Design review: a 64-residue minibinder against a cAMP-binding domain from Ekhidna

The target was annotated as the cAMP-binding domain of CRP or of a regulatory subunit of cAMP-dependent protein kinases, from the bacterium Ekhidna; the chain used may be one domain of a longer protein. Domains of this family bind cyclic nucleotides and pass the signal on to the rest of the protein.

Target sequence: MQSHIFESYFGKYIDISPEALEFLNASFQEMNYSGREMIVESGGYAKYFYFVLSGVQALYIINEKGEKVILGFSFKGSPSGAFDSFITSKPSHFFLEALSPSKLIGINKQKFDELFERFPEFYKWRALFMEDILLGRISREVEITTMTAKKRFDAFVKRCPPELLEIPQKYLASYLNMKPETFSRLRALRD

The structures and the outcomes below were all computed, none was measured, and whether any of these designs binds in reality is unknown.

The site was a largely greasy surface with a charged edge. Phe83, Phe86, Ile87, Phe112, Phe129, Met130, Ile133 and Leu134 came from helices, and Phe49, Leu59, Ile61, Val69, Ile70 and Leu71 from strands. Arg137, Arg140 and Glu141 supplied charge along one helix, and His93 and Phe94 sat in a nearby loop.

The binder was a three-helix protein. Helix 2 supplied most of the contacts, helix 3 covered the area around Ile87 and His93, and helix 1 contributed little.

Starting design: NRRRRFFLFFLFSYLEKLARRYKNGEDVDENYLHDTFYTALQYAFFFGTKEDVELVLDLYDETF

Predicted structure:
């Protein structure tokens, strides 16, 4: 595992010591998934916290009407995982699906906890990085609660990474809380 | 850290009230509630403790 990967995820927030880098290289494992492969099923166990090297994953639940409710996407440069199961070692409430061919690096719970115990500077990454992630959650909350479908679509296209625009529109429509037909119509008008 | 604990407390209190309204049959959108739970879970995961995560999940299980 090359050091530039860990510099990409952590180096913006902290200096990575040679000892920490060696620990990271020994602890993270590469994992590959085909498109439309389930990484974690609801009721299954999530053994890893992931960083995404390529591809797009979706985290979702199935609501009482039997519909997929997309809670979020993960993509290059972001974390991924079913964090409920990862932290508790209990069955997950969520599905985590690779929507496209995906390359991830994963660390198990024991090594993840050891990282912070041995190298407490990584708590700074944990705090600052998550502030960035929560900004995305807040933006989504505002969009869903205050905007029309057209405004939600326009705002999403402006802020989303290009790889999200390549996934099937039904997932994007779900994430934007609109019908696939509405999303398709808005996409066609923009083209 | 102390500011993060305050925010987690208020987020959980909001979530608890919203979940109670949903269980009582009030007009609370199910998908919005799932999304709000997930936001709380992420916050607890990154800024809280395992116990904070478990509290969010216990409320989730009671709600759904």

Each variant below was built on the best design so far, called the template.

1. The first edit was E30Q, near the start of helix 2. The binder's Glu30 lay against the target's Asn63 and Glu64, and its side chain hydrogen-bonded to the backbone of Glu64, although two acids sat close together there. The variant was predicted to weaken binding, so the template was kept. Gln30 still touched Glu64 but lost Asn63 and the hydrogen bond. Removing the like charge evidently did not make up for that, which suggests the lost polar contacts mattered more.

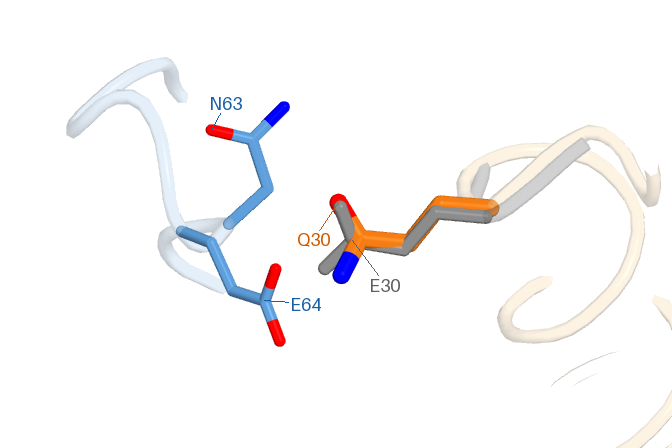
The E30Q edit beside the target's Asn63 and Glu64, with the old side chain in gray, the new one in orange and the target in blue. Throughout, dashed lines are the polar contacts of just the one model drawn; the text goes by what most predictions agree on, which may be fewer bonds.

2. This variant combined F45Y + F46M + K50R. Phe45 sat among the target's Phe49, Phe83, Phe86, Ile87 and Phe112; Phe46 covered Arg126 and Met130; Lys50 lay along Ile87. By the model, the variant was less likely to bind than the template, which stayed in place. Tyr45 kept only Ile87 from its old set and added Met130. Met46 touched Met130 and Glu131, and Arg50 moved to Thr88. A polar hydroxyl suits a greasy pocket poorly, which may have contributed, but the three edits cannot be separated.

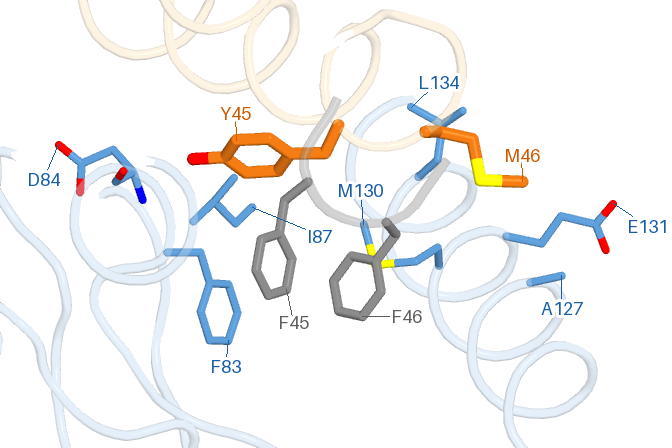
F45Y and F46M, drawn with target residues Phe83, Asp84, Ile87, Ala127, Met130, Glu131 and Leu134.

3. D35E lengthened an acidic side chain in the middle of helix 2. Asp35 formed salt bridges with the target's Arg137 and Arg140, and its backbone hydrogen-bonded to Arg137. The predicted effect was negative, and the edit was not carried forward. Glu35 held on to Arg140 but lost both links to Arg137. The charge was the same, so the likely difference is size: the longer acid seems to have fitted less well between the two arginines.

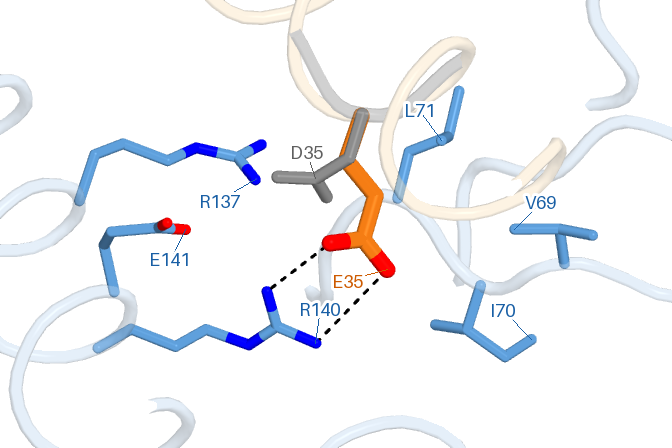
The D35E edit, drawn with Val69, Ile70, Leu71, Arg137, Arg140 and Glu141 of the target.

4. H34F + F47M + V56I came next. His34 rested on the target's Ile61, Phe47 covered Ala127 and Met130, and Val56, on helix 3, had no steady contact with the target. This variant scored above the template and replaced it, so all three edits were carried forward. Phe34 and Met47 kept the contacts of the residues they replaced, and Ile56 still touched nothing on the target. Arg4's salt bridge with Glu131 and Glu30's contacts with Glu64 disappeared, yet the prediction improved. Exchanging a polar ring for a greasy one beside Ile61 is a plausible help, though no variant isolated it.

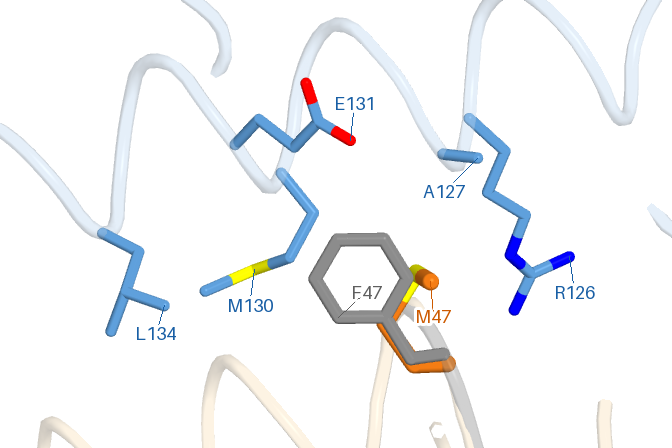
The F47M edit, drawn with Arg126, Ala127, Met130, Glu131 and Leu134 of the target.

5. D35H returned to the position between the two arginines. In the new template Asp35 still bridged Arg137 and Arg140, lay against Arg140, and hydrogen-bonded to Arg137 through its backbone. The edit was predicted to improve binding and became part of the template. His35 gave up the salt bridges, but its side chain hydrogen-bonded to Arg137, Arg140 and the backbone of Ile70, and its ring rested on Leu71 and Arg140. A plausible reading is that a ring able both to hydrogen-bond and to pack suited this mixed spot better than an acid.

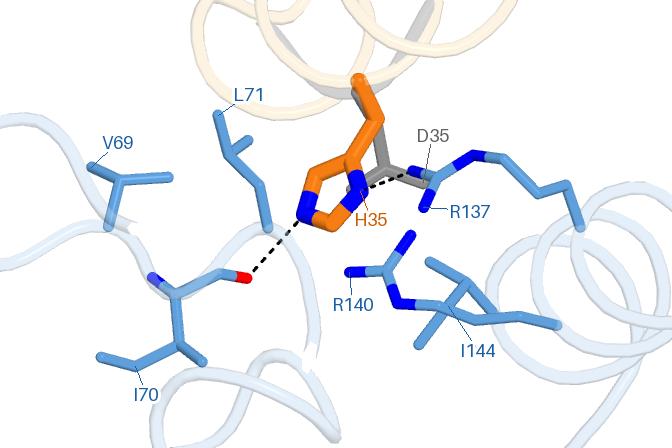
The D35H edit, drawn with target residues Val69, Ile70, Leu71, Arg137, Arg140 and Ile144.

6. D61N removed a negative charge near the end of helix 3, where Asp61 hydrogen-bonded to the target's His93. The variant scored level with the template, which was left as it was. Asn61 kept the hydrogen bond and also lay against His93. The shared hydrogen bond fits the neutral result and suggests that the charge itself added little here.

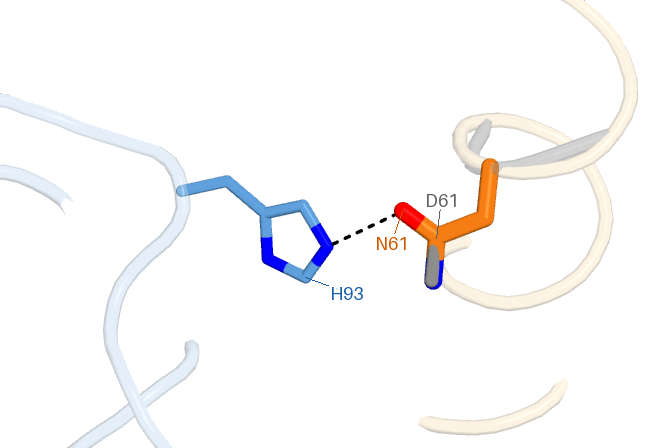
The D61N edit beside the target's His93.

7. N31Y + F46T + V53H changed three contact positions. Asn31 touched the target's Val69, and Val53 touched Ile87. Phe46 now reached Phe49, Phe83, Arg126, Phe129, Met130 and Ile133, with a backbone hydrogen bond to Arg126. Binding was predicted to weaken, and none of the edits was kept. Tyr31 gained contacts with Val69, Ile144 and Asn177 and hydrogen bonds to Arg140 and the backbone of Tyr175; His53 stayed on Ile87. Thr46, however, kept only Met130. The loss of a large aromatic surface there is the likeliest cause, though the other edits may have contributed.

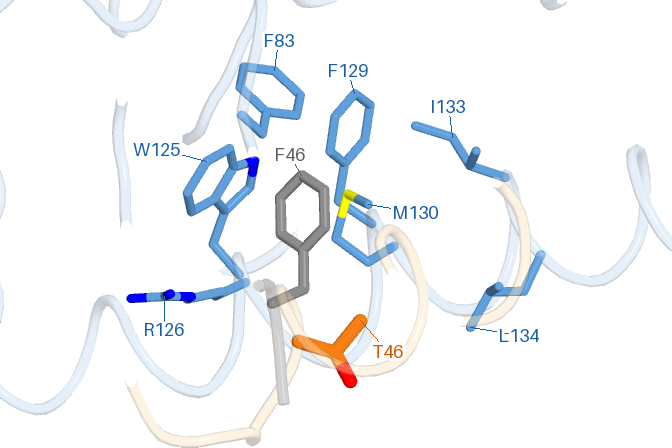
The F46T edit, drawn with Phe83, Trp125, Arg126, Phe129, Met130, Ile133 and Leu134 of the target.

8. F7M + Y43R + F46M spanned helices 1 and 2. Phe7 touched the target's Leu134, Tyr43 touched Met130, and Phe46 held the broad set of contacts just described. The model placed this variant far below the template, which did not change. Met7 lost its contact with the target, Arg43 shifted to Leu134, and Met46 was left with Met130, Glu131 and Leu134. The combined loss of three aromatic rings from a greasy surface probably explains much of the drop, but its size cannot be assigned to any one edit.

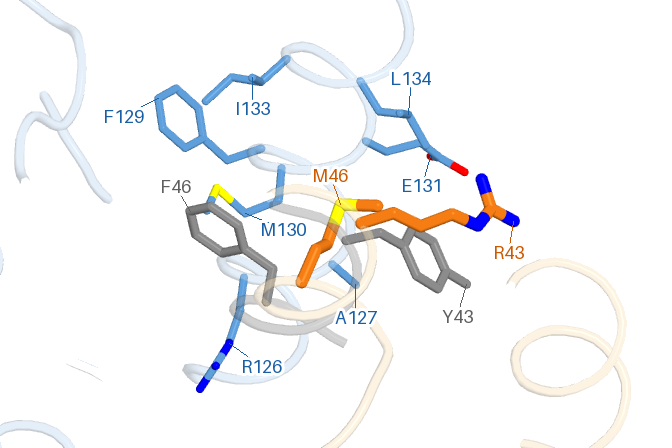
F46M and Y43R, drawn with Arg126, Ala127, Phe129, Met130, Glu131, Ile133 and Leu134 of the target.

9. Q42L was a single edit in the middle of helix 2, where Gln42 lay against the target's Met130. It was more likely to bind than the template, by the model, and was carried forward. Leu42 kept Met130 and added Phe83, while His35 gained a backbone hydrogen bond to Arg137. With greasy neighbors on the target side, a nonpolar side chain was probably the better match than an amide.

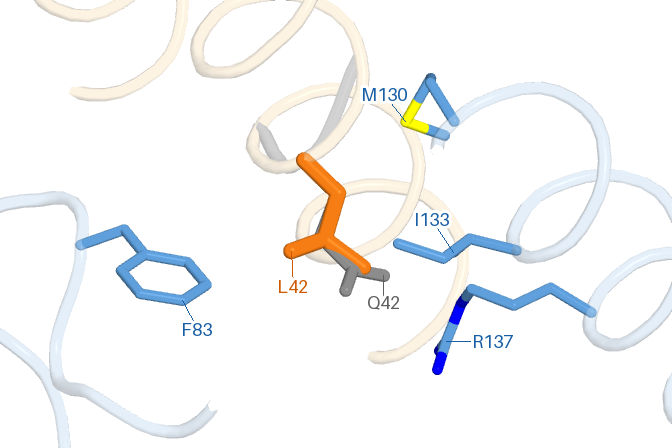
The Q42L edit, drawn with Phe83, Met130, Ile133 and Arg137 of the target.

10. V53I added one carbon to a helix 3 side chain that rested on the target's Ile87. The variant scored below the template, so Val53 stayed. Ile53 still touched Ile87, but Phe46, on the neighboring helix, lost Phe49 and Phe83. The larger side chain may have been slightly too big for the space, at Phe46's expense.

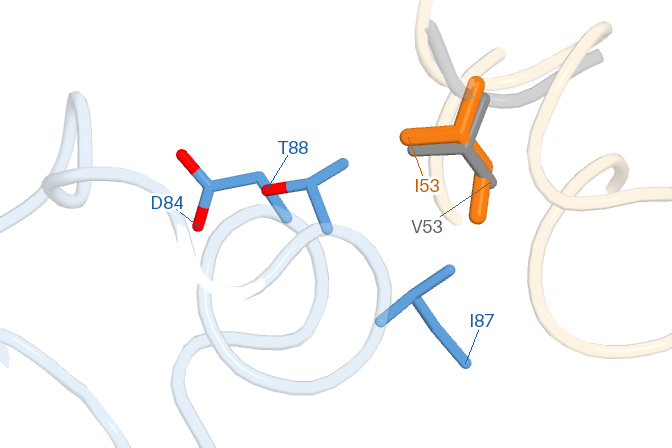
The V53I edit, drawn with the target's Asp84, Ile87 and Thr88.

11. L41I altered the shape of a greasy side chain that touched the target's Asp84 and Phe94. No real change was predicted, and the template kept Leu41. Ile41 held Phe94 but not Asp84, while His35 picked up Tyr175 and Glu54 picked up Thr88. The two side chains are equal in size and similarly greasy, which fits the even result.

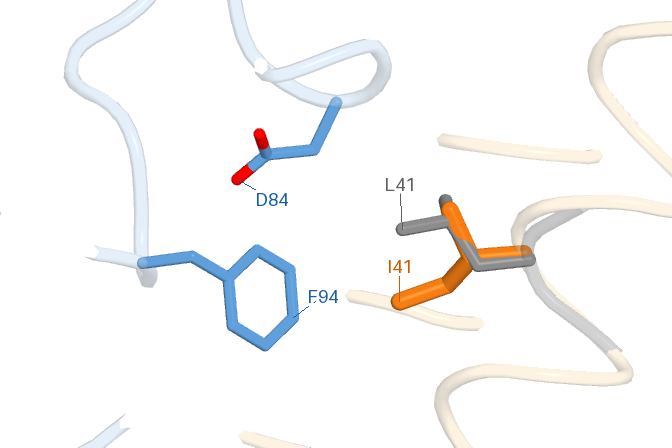
The L41I edit beside Asp84 and Phe94 of the target.

12. T36E placed an acid on helix 2 at a position with no steady contact with the target. The variant came out about even with the template, and the edit was not adopted. Glu36 sat near the target's Glu141, a pairing of like charges that would normally be unfavorable. The contacts do not show why it cost nothing noticeable.

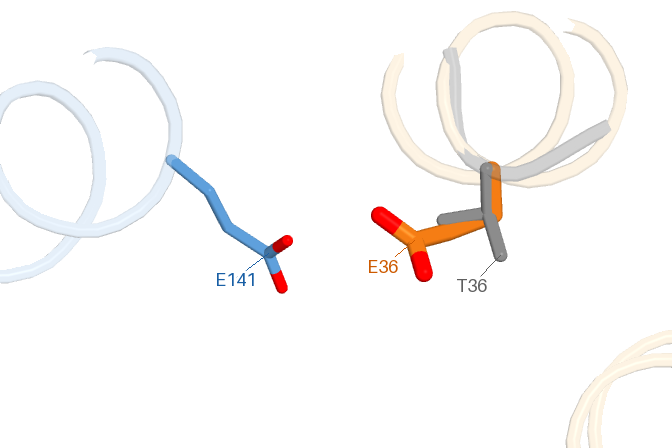
The T36E edit, drawn with the target's Glu141.

13. L55K exchanged a greasy residue for a charged one on helix 3, where Leu55 did not touch the target. The predicted effect was neutral, and Leu55 remained. Lys55 made no contact with the target either, and the only gain was His35 touching Tyr175. A position away from the interface would be expected to have little direct influence on it.

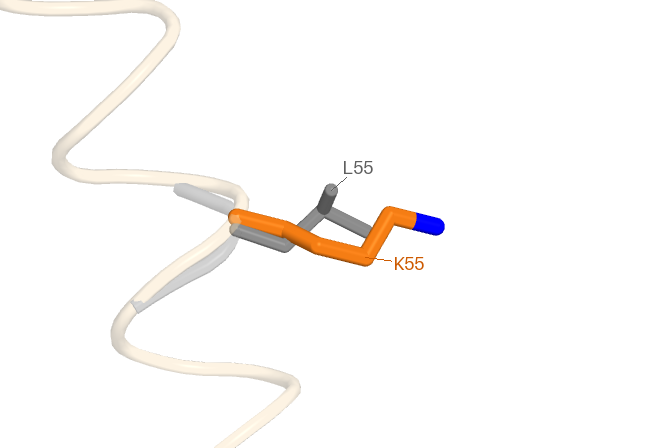
The L55K edit, with no target residue close enough to be drawn.

14. F34L + F46Y + L57P touched two helices. Phe34 lay on the target's Ile61 and Val69, Phe46 kept its wide greasy contacts, and Leu57 rested on Asp84 and His93. The variant was predicted to impair binding, and the template stood. Leu34 kept both of its partners, and Tyr46 kept all but Phe49, along with the backbone hydrogen bond to Arg126. Pro57 touched nothing on the target. Proline tends to disrupt a helix, so it is a reasonable suspect, but the variant does not isolate it.

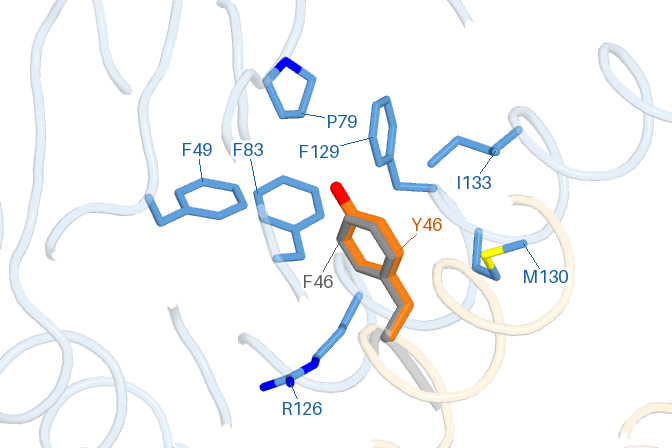
The F46Y edit, drawn with Phe49, Pro79, Phe83, Arg126, Phe129, Met130 and Ile133 of the target.

15. D61Y put a large aromatic residue where Asp61 hydrogen-bonded to the target's His93. This scored below the template, and Asp61 was retained. Tyr61 kept the hydrogen bond and also lay against His93, so the local contacts do not explain the decline. The one recorded loss was Phe46's contact with Phe83, some distance away. The bulk of tyrosine may have been the problem, since the smaller asparagine had been tolerated.

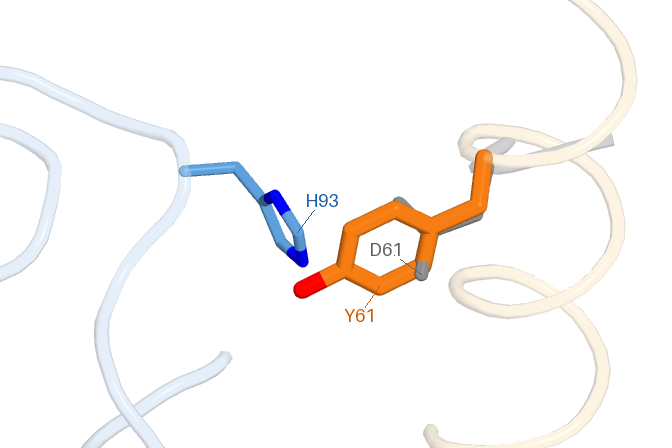
The D61Y edit beside the target's His93.

16. L41K + Y43H + F46K changed three helix 2 residues. Leu41 touched the target's Asp84 and Phe94, Tyr43 touched Met130, and Phe46 covered its usual greasy group. Binding was predicted to be far weaker, and the template was untouched. The model gave no reliable placement for this variant, so its new contacts cannot be described. Setting two lysines against a mostly greasy surface is a likely reason, though the share of each edit is unknown.

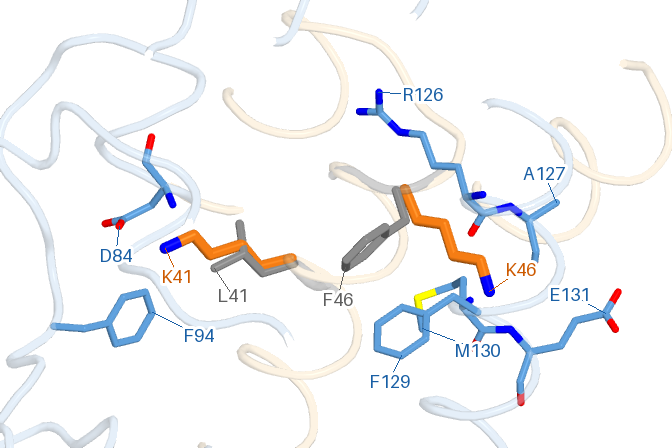
F46K and L41K, with the variant laid onto the template's pose, near Asp84, Phe94, Arg126, Ala127, Phe129, Met130 and Glu131 of the target.

17. Y32R replaced an aromatic residue near the start of helix 2 that lay against the target's Glu141. The two designs were predicted to bind about equally well, and Tyr32 was kept. Arg32 stayed against Glu141 and added a salt bridge with it. The opposite charges pair sensibly, but the gain may have been offset by the loss of the tyrosine ring.

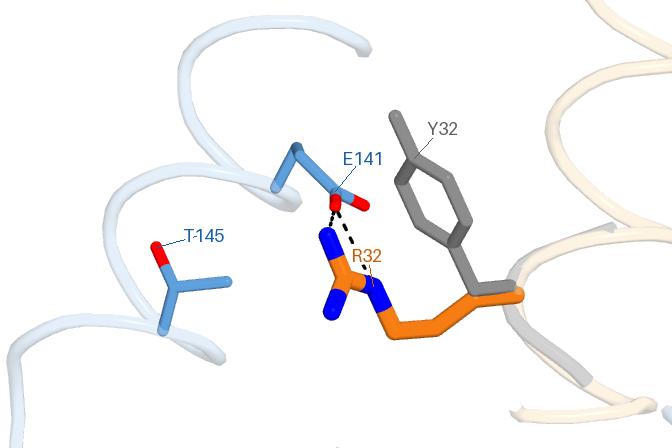
The Y32R edit, drawn with the target's Glu141 and Thr145.

The best design overall was therefore the template set by Q42L, which also carried H34F, F47M, V56I and D35H. It was predicted to bind far better than the starting design, and the model was confident in its interface.

Final design: NRRRRFFLFFLFSYLEKLARRYKNGEDVDENYLFHTFYTALLYAFFMGTKEDVELILDLYDETF

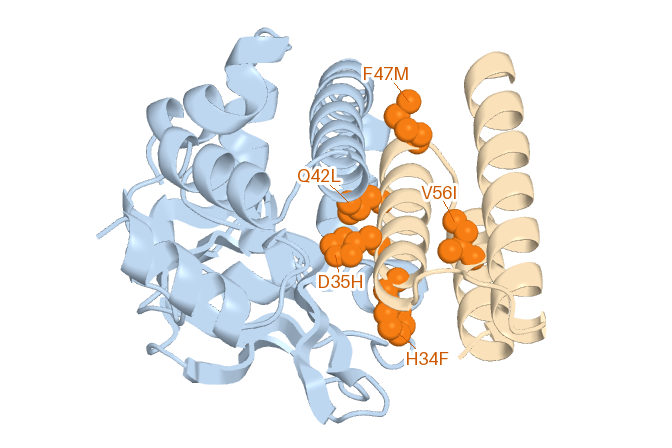
The whole final complex, with the target in pale blue, the binder in pale orange and the side chains that differ from the start as orange spheres.

What this target wants from a binder, as far as the predictions go, is a greasy helix 2 with a polar contact at one edge. Phe46 looked central: Tyr, Met, Thr and Lys there all appeared in variants that scored lower, though always alongside other edits. The predictions favor keeping a large, nonpolar aromatic there, and probably at position 45, where Tyr was tried only in a losing combination. Position 42 gave the clearest lesson, since Leu alone beat Gln beside Met130 and Phe83. Position 41 accepted Leu or Ile, and Lys appeared there only in a variant that fell far behind. Phe34 and Met47 arrived together in a winning variant, so their separate worth is unproven.

At position 35, facing Arg137 and Arg140, the predictions favored His over Asp and Asp over Glu; hydrogen bonding combined with a ring seemed to serve better than a longer acid. On helix 3, Val53 was preferred to the larger Ile against Ile87, and position 61 did well with a small polar residue that could hydrogen-bond to His93, while Tyr did worse. Glu30 was preferred to Gln in the starting design, the only background in which that was tested.

Positions 32, 36 and 55 tolerated the single changes tried, so they may offer room to adjust other properties. The predictions advise against placing charge or small polar groups on the greasy center, adding bulk at positions 53 and 61, and putting proline in helix 3, with the proline warning resting on a combined variant.